Designing a nanobody against a histidine phosphatase family protein

The target is a histidine phosphatase family protein from Acidimicrobiales: MVEPRYMPRSTMLHLVRHADAGSRTAWVGNDFERPLDEHGRLQAEAIGAALASRPVRRILSSPYVRCVDTVVPLGRILDLPVETCDELAEGSYVNSAFELLGSLASAEGDAVLCSHGDVIPGLLWVLDRYGLDIGELGRCKKGSIWELEVRDGRIVGAAYRHPRTFGA

The starting nanobody, numbered sequentially along its chain, is: QVQLQESGGGLVQAGGSLRLSCAGSGRGVSLAGMAWFRQAPGKEREFVSSIRFSNDKTVYRDSVKGRFTIARDNAANAVYLQMNSLKPEDTAVYYCAALIDTSVDIYWGQGTQVTVSS

The predicted pose of the binder on its target:
């Protein structure tokens, strides 16, 4: 850790991939409603605990039940609503998610965005094209968090947090 | 508008190899990069590999590093994915994706099936 002299605390956008939700082929019913499995519920609690110390102002999620339920524990801890956003849904156009991300980067405080294994890597791939050093954008395990550092309304860095690093 | 066509999928025994190809077509479109995603039965679509056309920077998901290689085809706006040491967990529909220079939109192909038998 460098001395605090030159590194103010950065605003962060947290891209959360929903936690474990069992098998899609074993689920009877609408995939939109497929819930977290037992391990996924434990992951959701761990995600909530891991992010609770951040100055989170908004919690946004794909409307899919597994995404909403991944961030409900955080919402409970912080007394914040989980706001559903179609832009974060599986199969959504990445440009809509990217515009949402940009609006949050311009706002004060951290935001949490829970989404899927297609949307999150797509957003990272777009950021990589604009010259951001993403490192290994290929990582996106269920329950993981990509931390996007914001400075002066711009995303300037990204770091991956494997679920294991916070007990998930 | 970009139309992407995947080819090269098929059935292979574990330990074998396949080479997927993806060609893009579209008037007046310059691609910034291309990528491969895959979707296995009962799973969400997930990233596999990408290549940035400006500098040939490549990225791979951890589980395929050292086994898969993405590279540009000699034809413009085309890539291939060389898949070696294939495992049953690599079984999926593989989708080609492209970014164009002037947009944040991702264009998707129709997918090609890869099946790896034990």
């Amino acid at each position: 850790m460098v001395e605090p002299r030159y590194m103010p605390r950065s605003t962060m956008l947290h891209l959360v991939r929903h936690a474990d939700a069992g098998s899609r082929t074993a689920w009877v019913g609408n995939d939109f409603e497929r819930p977290l499995d037992e391990h996924g519920r434990l992951q959701a609690e761990a995600i909530g605990a891991a992010l609770a110390s951040r100055p989170v102002r908004r919690i946004l999620s794909s409307p899919y039940v597994r995404c909403v339920d991944t961030v409900v524990p955080l919402g409970r801890i912080l007394d914040l609503p989980v706001e559903t956003c179609d832009e974060l849904a599986e199969g959504s156009y990445v440009n809509s998610a990217f515009e949402l991300l940009g609006s949050l980067a311009s706002a004060e405080g951290d935001a949490v965005l829970c989404s899927h294994g297609d949307v999150i890597p797509g957003l990272l791939w777009v950021l990589d094209r604009y010259g951001l050093d993403i490192g290994e954008l290929g990582r996106c395990k269920k329950g993981s968090i990509w931390e996007l550092e914001v400075r002066d309304g711009r995303i300037v860095g990204a770091a991956y947090r494997h679920p294991r690093t916070f007990g998930a | 508008q970009v139309q992407l066509q995947e080819s090269g999928g098929g059935l292979v025994q574990a330990g074998g190899s396949l080479r997927l190809s993806c060609a893009g077509s579209g008037r007046g479109v310059s691609l910034a990069g291309m990528a491969w995603f895959r979707q296995a039965p009962g799973k969400e679509r997930e990233f596999v590999s990408s290549i940035r056309f400006s500098n040939d920077k490549t990225v791979y998901r951890d589980s395929v590093k050292g086994r898969f290689t993405i590279a540009r085809d000699n034809a413009a706006n085309a890539v291939y994915l060389q898949m070696n040491s294939l495992k049953p967990e690599d079984t999926a529909v593989y989708y080609c994706a492209a970014l164009i220079d002037t947009s944040v939109d991702i264009y998707w192909g129709q997918g090609t099936q890869v099946t790896v038998s034990s």

All the structures and outcomes here are computed predictions, and none has been measured in an experiment.

1. The first design swaps the binder's leucine 99 to proline. Leu99 sits in the CDR3 loop and rests against the target's Trp125, Val126 and Arg129. Against the starting nanobody, the variant loses heavily on predicted affinity. It has no reliable bound arrangement, perhaps because proline's ring forces an unsuitable backbone shape here.

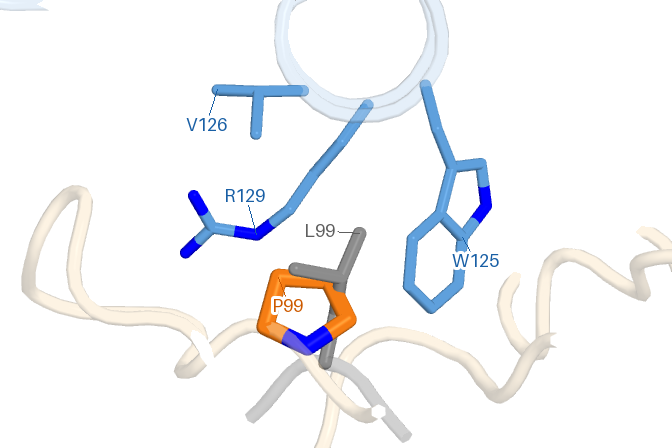
Leucine 99 to proline, with the old side chain in gray, the new one in orange, and target residues Trp125, Val126 and Arg129 in blue. Each close-up shows one of several predicted models, with close polar atoms joined by dashes; only those that persist from model to model count as bonds in the text.

2. Next come arginine 52 to serine in CDR2, with alanine 98 to serine and aspartate 105 to glutamate in CDR3. Arg52 forms a salt bridge with target Asp128, Ala98 grazes target Trp125, and Asp105 hydrogen-bonds to target Asn95. The predicted effect on binding is unfavorable. Ser52 makes no lasting contact, Ser98 still only grazes, and Glu105 touches Asn95 without the hydrogen bond. The lost charge pair is a plausible cause, though the swaps can't be separated.

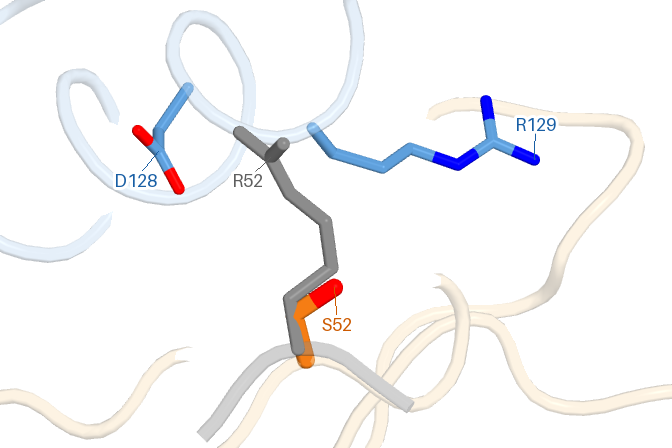
Arginine 52 to serine, near target Asp128 and Arg129.

3. This design changes lysine 57 to histidine, alanine 97 to threonine and aspartate 105 to tyrosine. Lys57 in CDR2 pairs with target Asp128, Ala97 in CDR3 lies against target Trp125, and Asp105 bonds to target Asn95. The modelled outcome is a decline in binding. Thr97 keeps its contact, but His57 loses the salt bridge and Tyr105 the hydrogen bond. Either polar loss could contribute.

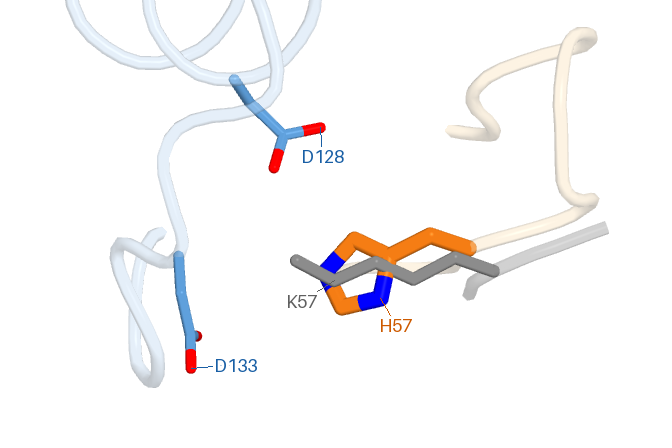
Lysine 57 to histidine, near target Asp128 and Asp133.

4. Three CDR3 swaps come together: isoleucine 100 to lysine, aspartate 101 to glutamate and valine 104 to proline. Ile100 brushes target Arg129, the Asp101 backbone hydrogen-bonds to that arginine, and Val104 lies against target Phe98, Val126 and Tyr130. We'd expect stronger binding than the starting nanobody's, and this becomes the working design. Lys100 adds a backbone hydrogen bond to Arg129, Glu101 keeps the existing one, and Pro104 trades Tyr130 for target Asn95. The added bond or a stiffer loop may explain the gain.

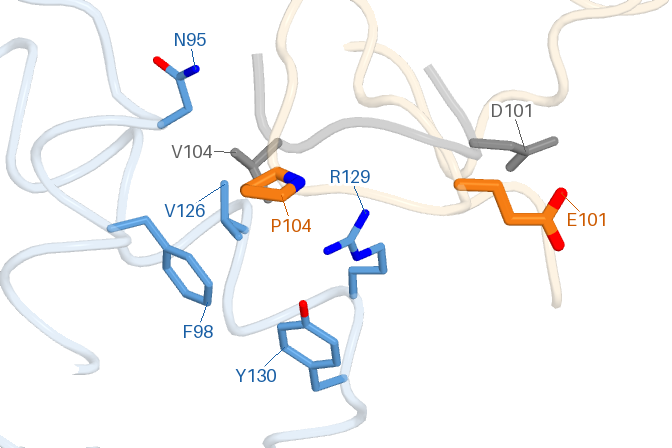
Valine 104 to proline and aspartate 101 to glutamate, with target Asn95, Phe98, Val126, Arg129 and Tyr130.

5. The swaps here are arginine 52 to lysine, glutamate 101 to alanine and proline 104 back to valine. Arg52 pairs with target Asp128, the Glu101 backbone bonds to target Arg129, and Pro104 covers target Asn95, Phe98 and Val126. Against the working design, the variant loses on predicted affinity. The new residues preserve those contacts, but others disappear, including binder Lys57's salt bridge to target Asp133 and binder Arg45's backbone bond to target Asp118. That suggests a subtle shift in the overall fit.

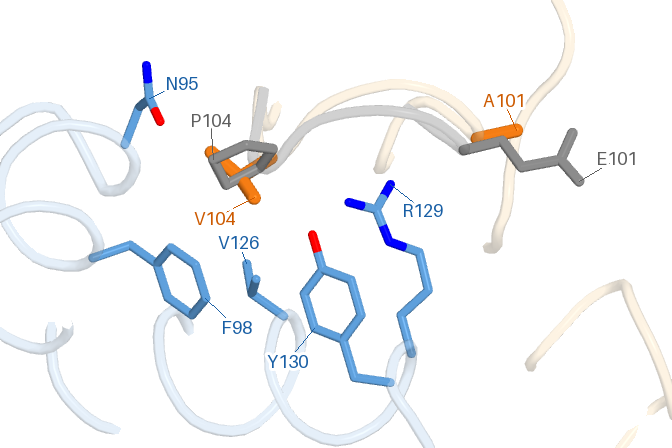
Proline 104 to valine and glutamate 101 to alanine, with target Asn95, Phe98, Val126 and Arg129.

6. In CDR1, alanine 35 to arginine replaces a small side chain that sits against target Trp125. The computed effect on binding is strongly unfavorable. The nanobody docks differently, with Arg35 only skimming target Ala52, Ile77 and Leu78. There is probably no room for a long, charged side chain beside the tryptophan.

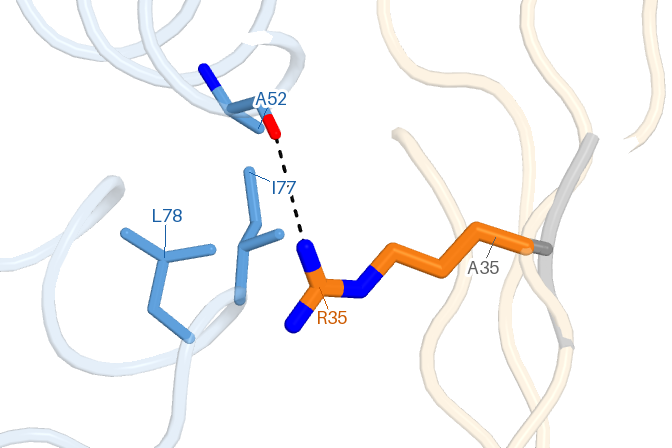
Alanine 35 to arginine, with the old binder laid onto the new pose near target Ala52, Ile77 and Leu78.

7. Leucine 99 to glycine removes the side chain that meets target Trp125, Val126 and Arg129. The outcome is a large improvement in predicted binding, and the swap joins the working design. Gly99 hardly contacts the target. Elsewhere, binder Arg52 gains a hydrogen bond to the backbone of target Leu132, and the binder's backbone bonds to Arg129 at Asp105 while letting go at Glu101. Glycine's small size and flexibility may let the loop settle in a way that leucine and proline don't allow.

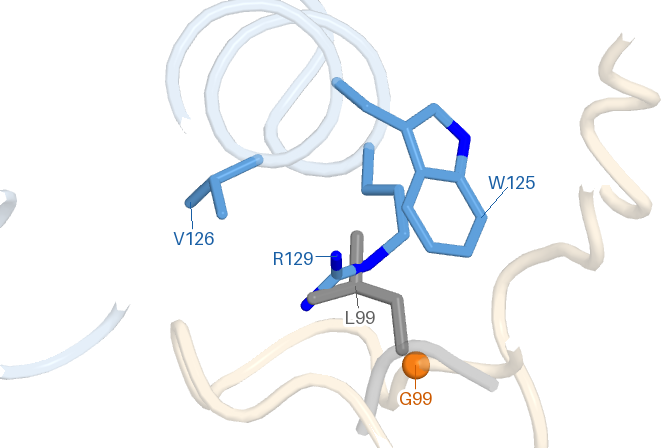
Leucine 99 to glycine, with target Trp125, Val126 and Arg129.

8. Methionine 34 to tyrosine alters a CDR1 residue in only glancing contact with target Trp125. We'd expect binding on par with the working design's, so Met34 stays. Tyr34 is just as peripheral, which probably explains the tie.

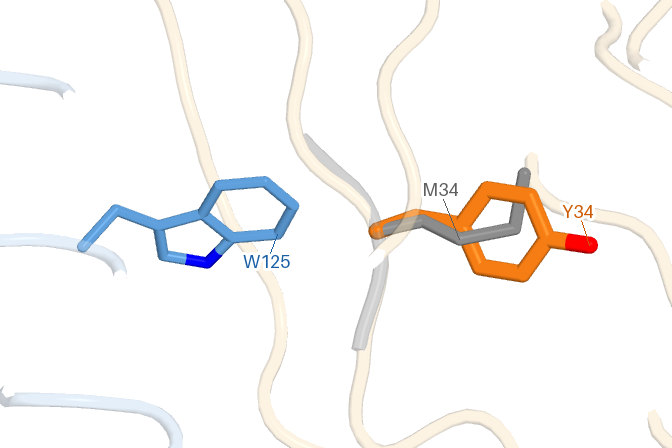
Methionine 34 to tyrosine, near target Trp125.

9. Aspartate 105 to glutamate now appears alone. Asp105 hydrogen-bonds to target Asn95 and, through its backbone, to target Arg129. The variant roughly ties on predicted affinity and isn't kept. Glu105 retains only the backbone bond, suggesting that the Asn95 bond is dispensable in this setting.

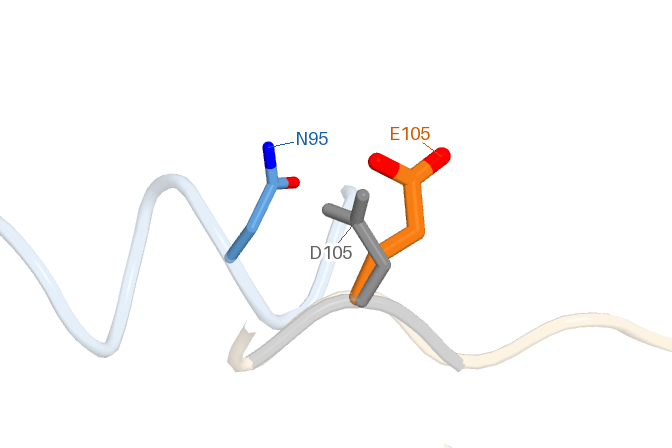
Aspartate 105 to glutamate, near target Asn95.

10. This design combines serine 50 to threonine, arginine 52 to leucine and glutamate 101 to glutamine. Ser50 in CDR2 touches target Trp125, Arg52 bonds to target Asp128 and Leu132, and Glu101 brushes target Arg129 and Tyr130. The predicted effect on binding is very unfavorable. Thr50 gains a hydrogen bond to Trp125 and Gln101 one to the Arg129 backbone, while Leu52 merely leans on Asp128 and Arg129. Losing arginine's salt bridge and hydrogen bonds may outweigh those additions.

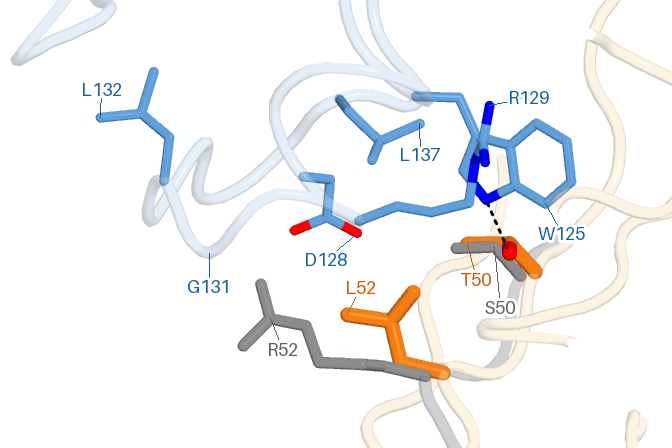
Arginine 52 to leucine and serine 50 to threonine, with target Trp125, Asp128, Arg129 and Leu132.

11. Glycine 99 to glutamine puts a side chain where the binder only skims target Trp125 and Arg129. The result is a steep decline in modelled binding. Gln99 presses against Trp125, but binder Arg52, Lys57 and Asp62 lose their respective links to target Leu132, Asp133 and Arg139. As with leucine, bulk here seems to buy local contact at the expense of the wider fit.

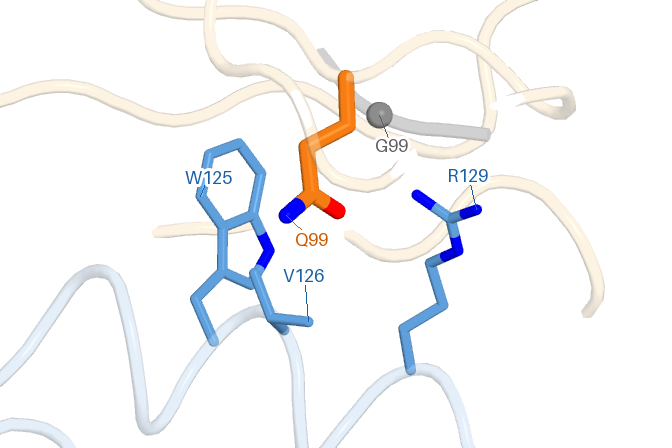
Glycine 99 to glutamine, with target Trp125, Val126 and Arg129.

12. Lysine 100 to arginine changes a residue whose backbone bonds to target Arg129. We'd expect binding to be about the same, and Lys100 stays. Arg100 keeps the positive charge but lacks that bond, so the bond may matter little by itself.

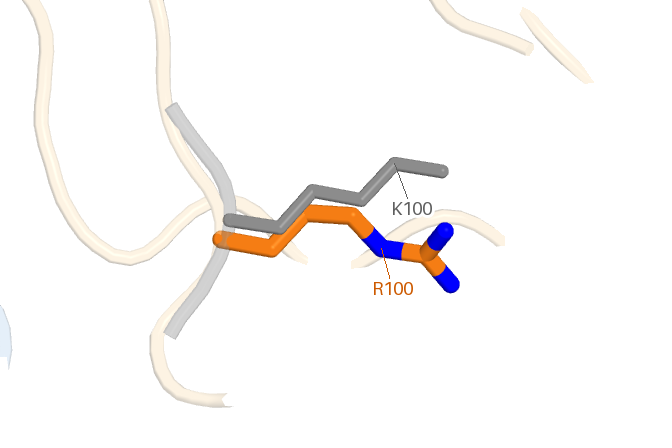
Lysine 100 to arginine, with no target residue close enough to draw.

13. Next are arginine 52 to valine, lysine 100 to asparagine and isoleucine 106 to valine. Arg52 holds target Asp128 and Leu132, Lys100 bonds to target Arg129, and Ile106 in CDR3 nestles against target Val94, Gly122 and Trp125. The variant loses by a wide margin on predicted affinity. No dependable complex emerges, so its contacts can't be read. Valine can't supply Arg52's salt bridge, but the other swaps may also hurt.

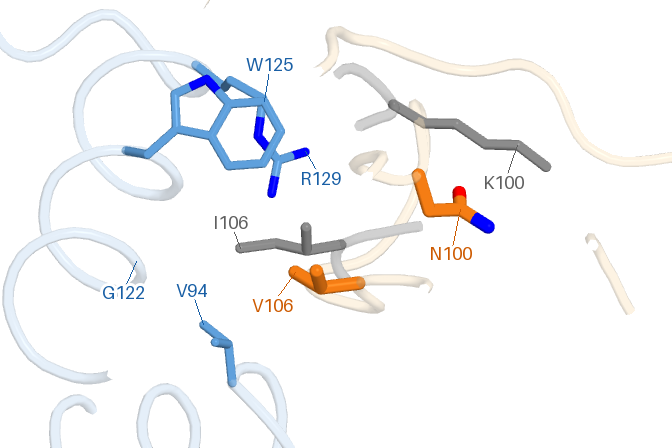
Isoleucine 106 to valine and lysine 100 to asparagine, with target Val94, Gly122, Trp125 and Arg129.

14. This design swaps serine 50 to arginine, glycine 99 to alanine and proline 104 to phenylalanine. Ser50 touches target Trp125, Gly99 grazes it, and Pro104 rests on target Asn95, Phe98 and Val126. The computed effect on binding is sharply unfavorable, and the nanobody's placement becomes uncertain. Every swap adds bulk, so crowding is a reasonable guess.

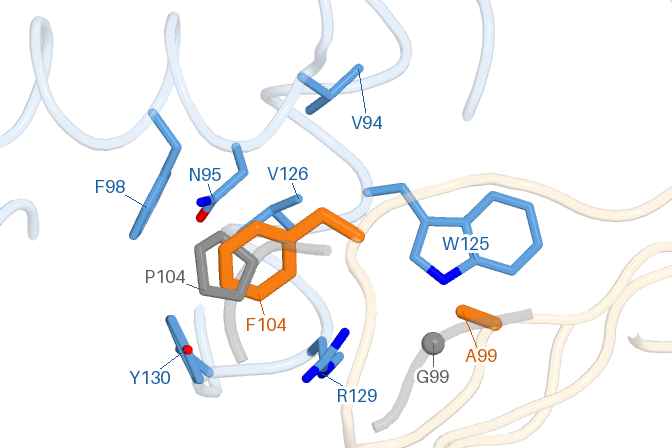
Proline 104 to phenylalanine and glycine 99 to alanine, with target Asn95, Phe98, Trp125, Val126 and Arg129.

15. The changes are alanine 35 to asparagine, alanine 97 to leucine and serine 103 to alanine. Ala35 and Ala97 sit against target Trp125, while the Ser103 backbone in CDR3 bonds to target Arg129. Predicted binding drops a long way, with no convincing docked structure. The larger side chains may fill the space that the tryptophan needs, though position 103 could contribute too.

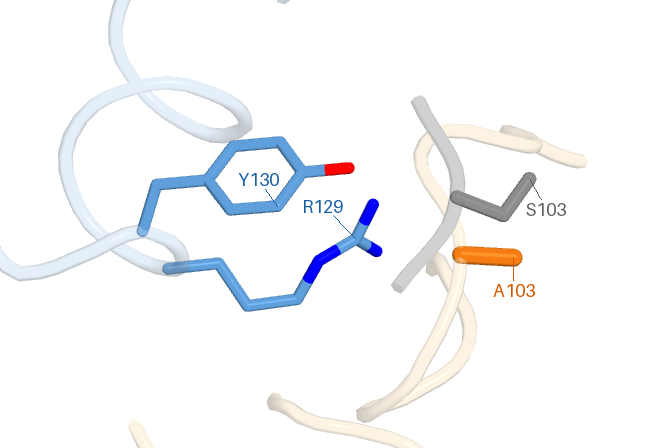
Serine 103 to alanine, near target Arg129 and Tyr130.

16. Alanine 98 to isoleucine enlarges a residue that scarcely reaches target Trp125. We'd expect much weaker binding than the working design's. Ile98 makes the same faint contact, so the contacts don't explain the result. A branched side chain might disturb the base of CDR3.

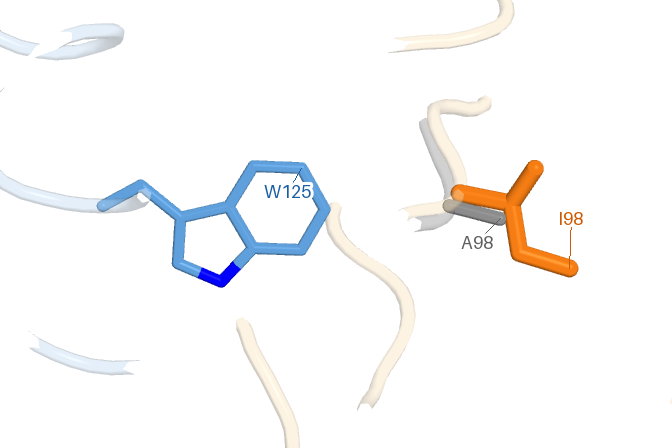
Alanine 98 to isoleucine, near target Trp125.

17. Aspartate 105 to asparagine removes the charge from a residue bonded to target Asn95 and Arg129. The variant about ties on predicted affinity, so Asp105 stays. Asn105 preserves those hydrogen bonds, which suggests that negative charge isn't needed here.

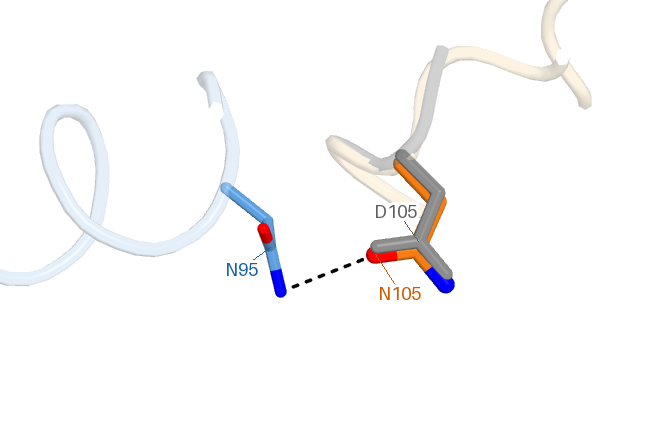
Aspartate 105 to asparagine, near target Asn95.

18. This design combines glycine 33 to arginine, lysine 100 to valine and serine 103 to threonine. Gly33 in CDR1 brushes target Trp125, and the backbones of Lys100 and Ser103 bond to target Arg129. The predicted effect on binding is severely unfavorable, and the variant can't be placed with confidence. Arginine may crowd the tryptophan, or the branched residues may reshape CDR3.

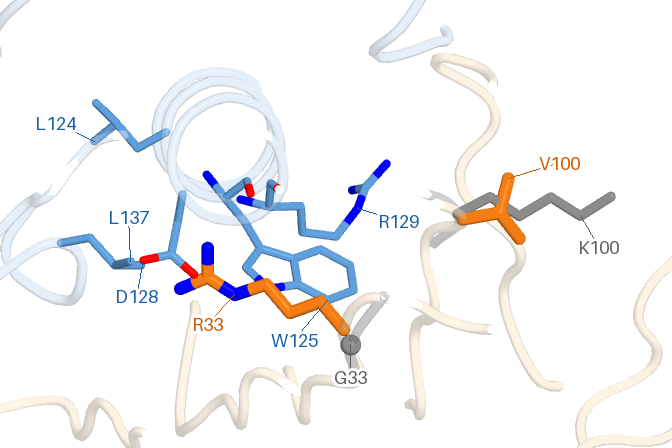
Glycine 33 to arginine and lysine 100 to valine, with the variant laid onto the earlier design's pose near target Trp125, Asp128 and Arg129.

The best overall is design 7, which has a confidently modelled interface and is predicted to bind far better than the start. It carries leucine 99 to glycine, isoleucine 100 to lysine, aspartate 101 to glutamate and valine 104 to proline.

Its sequence is: QVQLQESGGGLVQAGGSLRLSCAGSGRGVSLAGMAWFRQAPGKEREFVSSIRFSNDKTVYRDSVKGRFTIARDNAANAVYLQMNSLKPEDTAVYYCAAGKETSPDIYWGQGTQVTVSS

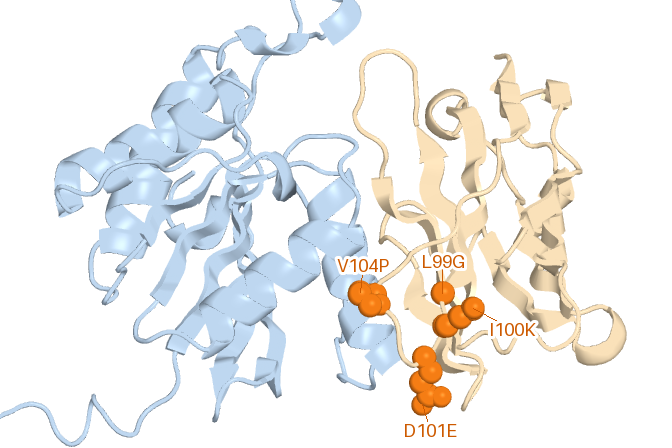
The final complex, with the target in pale blue, the binder in pale orange and the side chains that differ from the start as orange spheres.

The predictions favor a binder that leaves room for the target's Trp125. Small binder residues, Ala35, Ser50 and Ala97, lie against its ring, and glycine is the best residue tried at position 99. Nonpolar Pro104 and Ile106 cover the neighboring target patch around Val94, Phe98 and Val126. The binder's backbone at positions 100, 103 and 105 holds target Arg129, so CDR3 shape appears to matter.

Beside this core, the predictions favor positive side chains, Arg52 and Lys57, facing target Asp128 and Asp133. Every design that replaces either fares worse, though always with other swaps present. Binder Glu44 pairs with target Arg17 and Arg66, binder Asp62 pairs with target Arg139, and binder Phe47 and Val59 rest on target Leu137, but no swap tests these contacts.

There is some freedom in the binder for tyrosine at 34, arginine at 100, and glutamate or asparagine at 105. The predictions argue against arginine at 35, isoleucine at 98, and proline or a long side chain at 99. More broadly, they disfavor added bulk around target Trp125 that costs the surrounding polar contacts.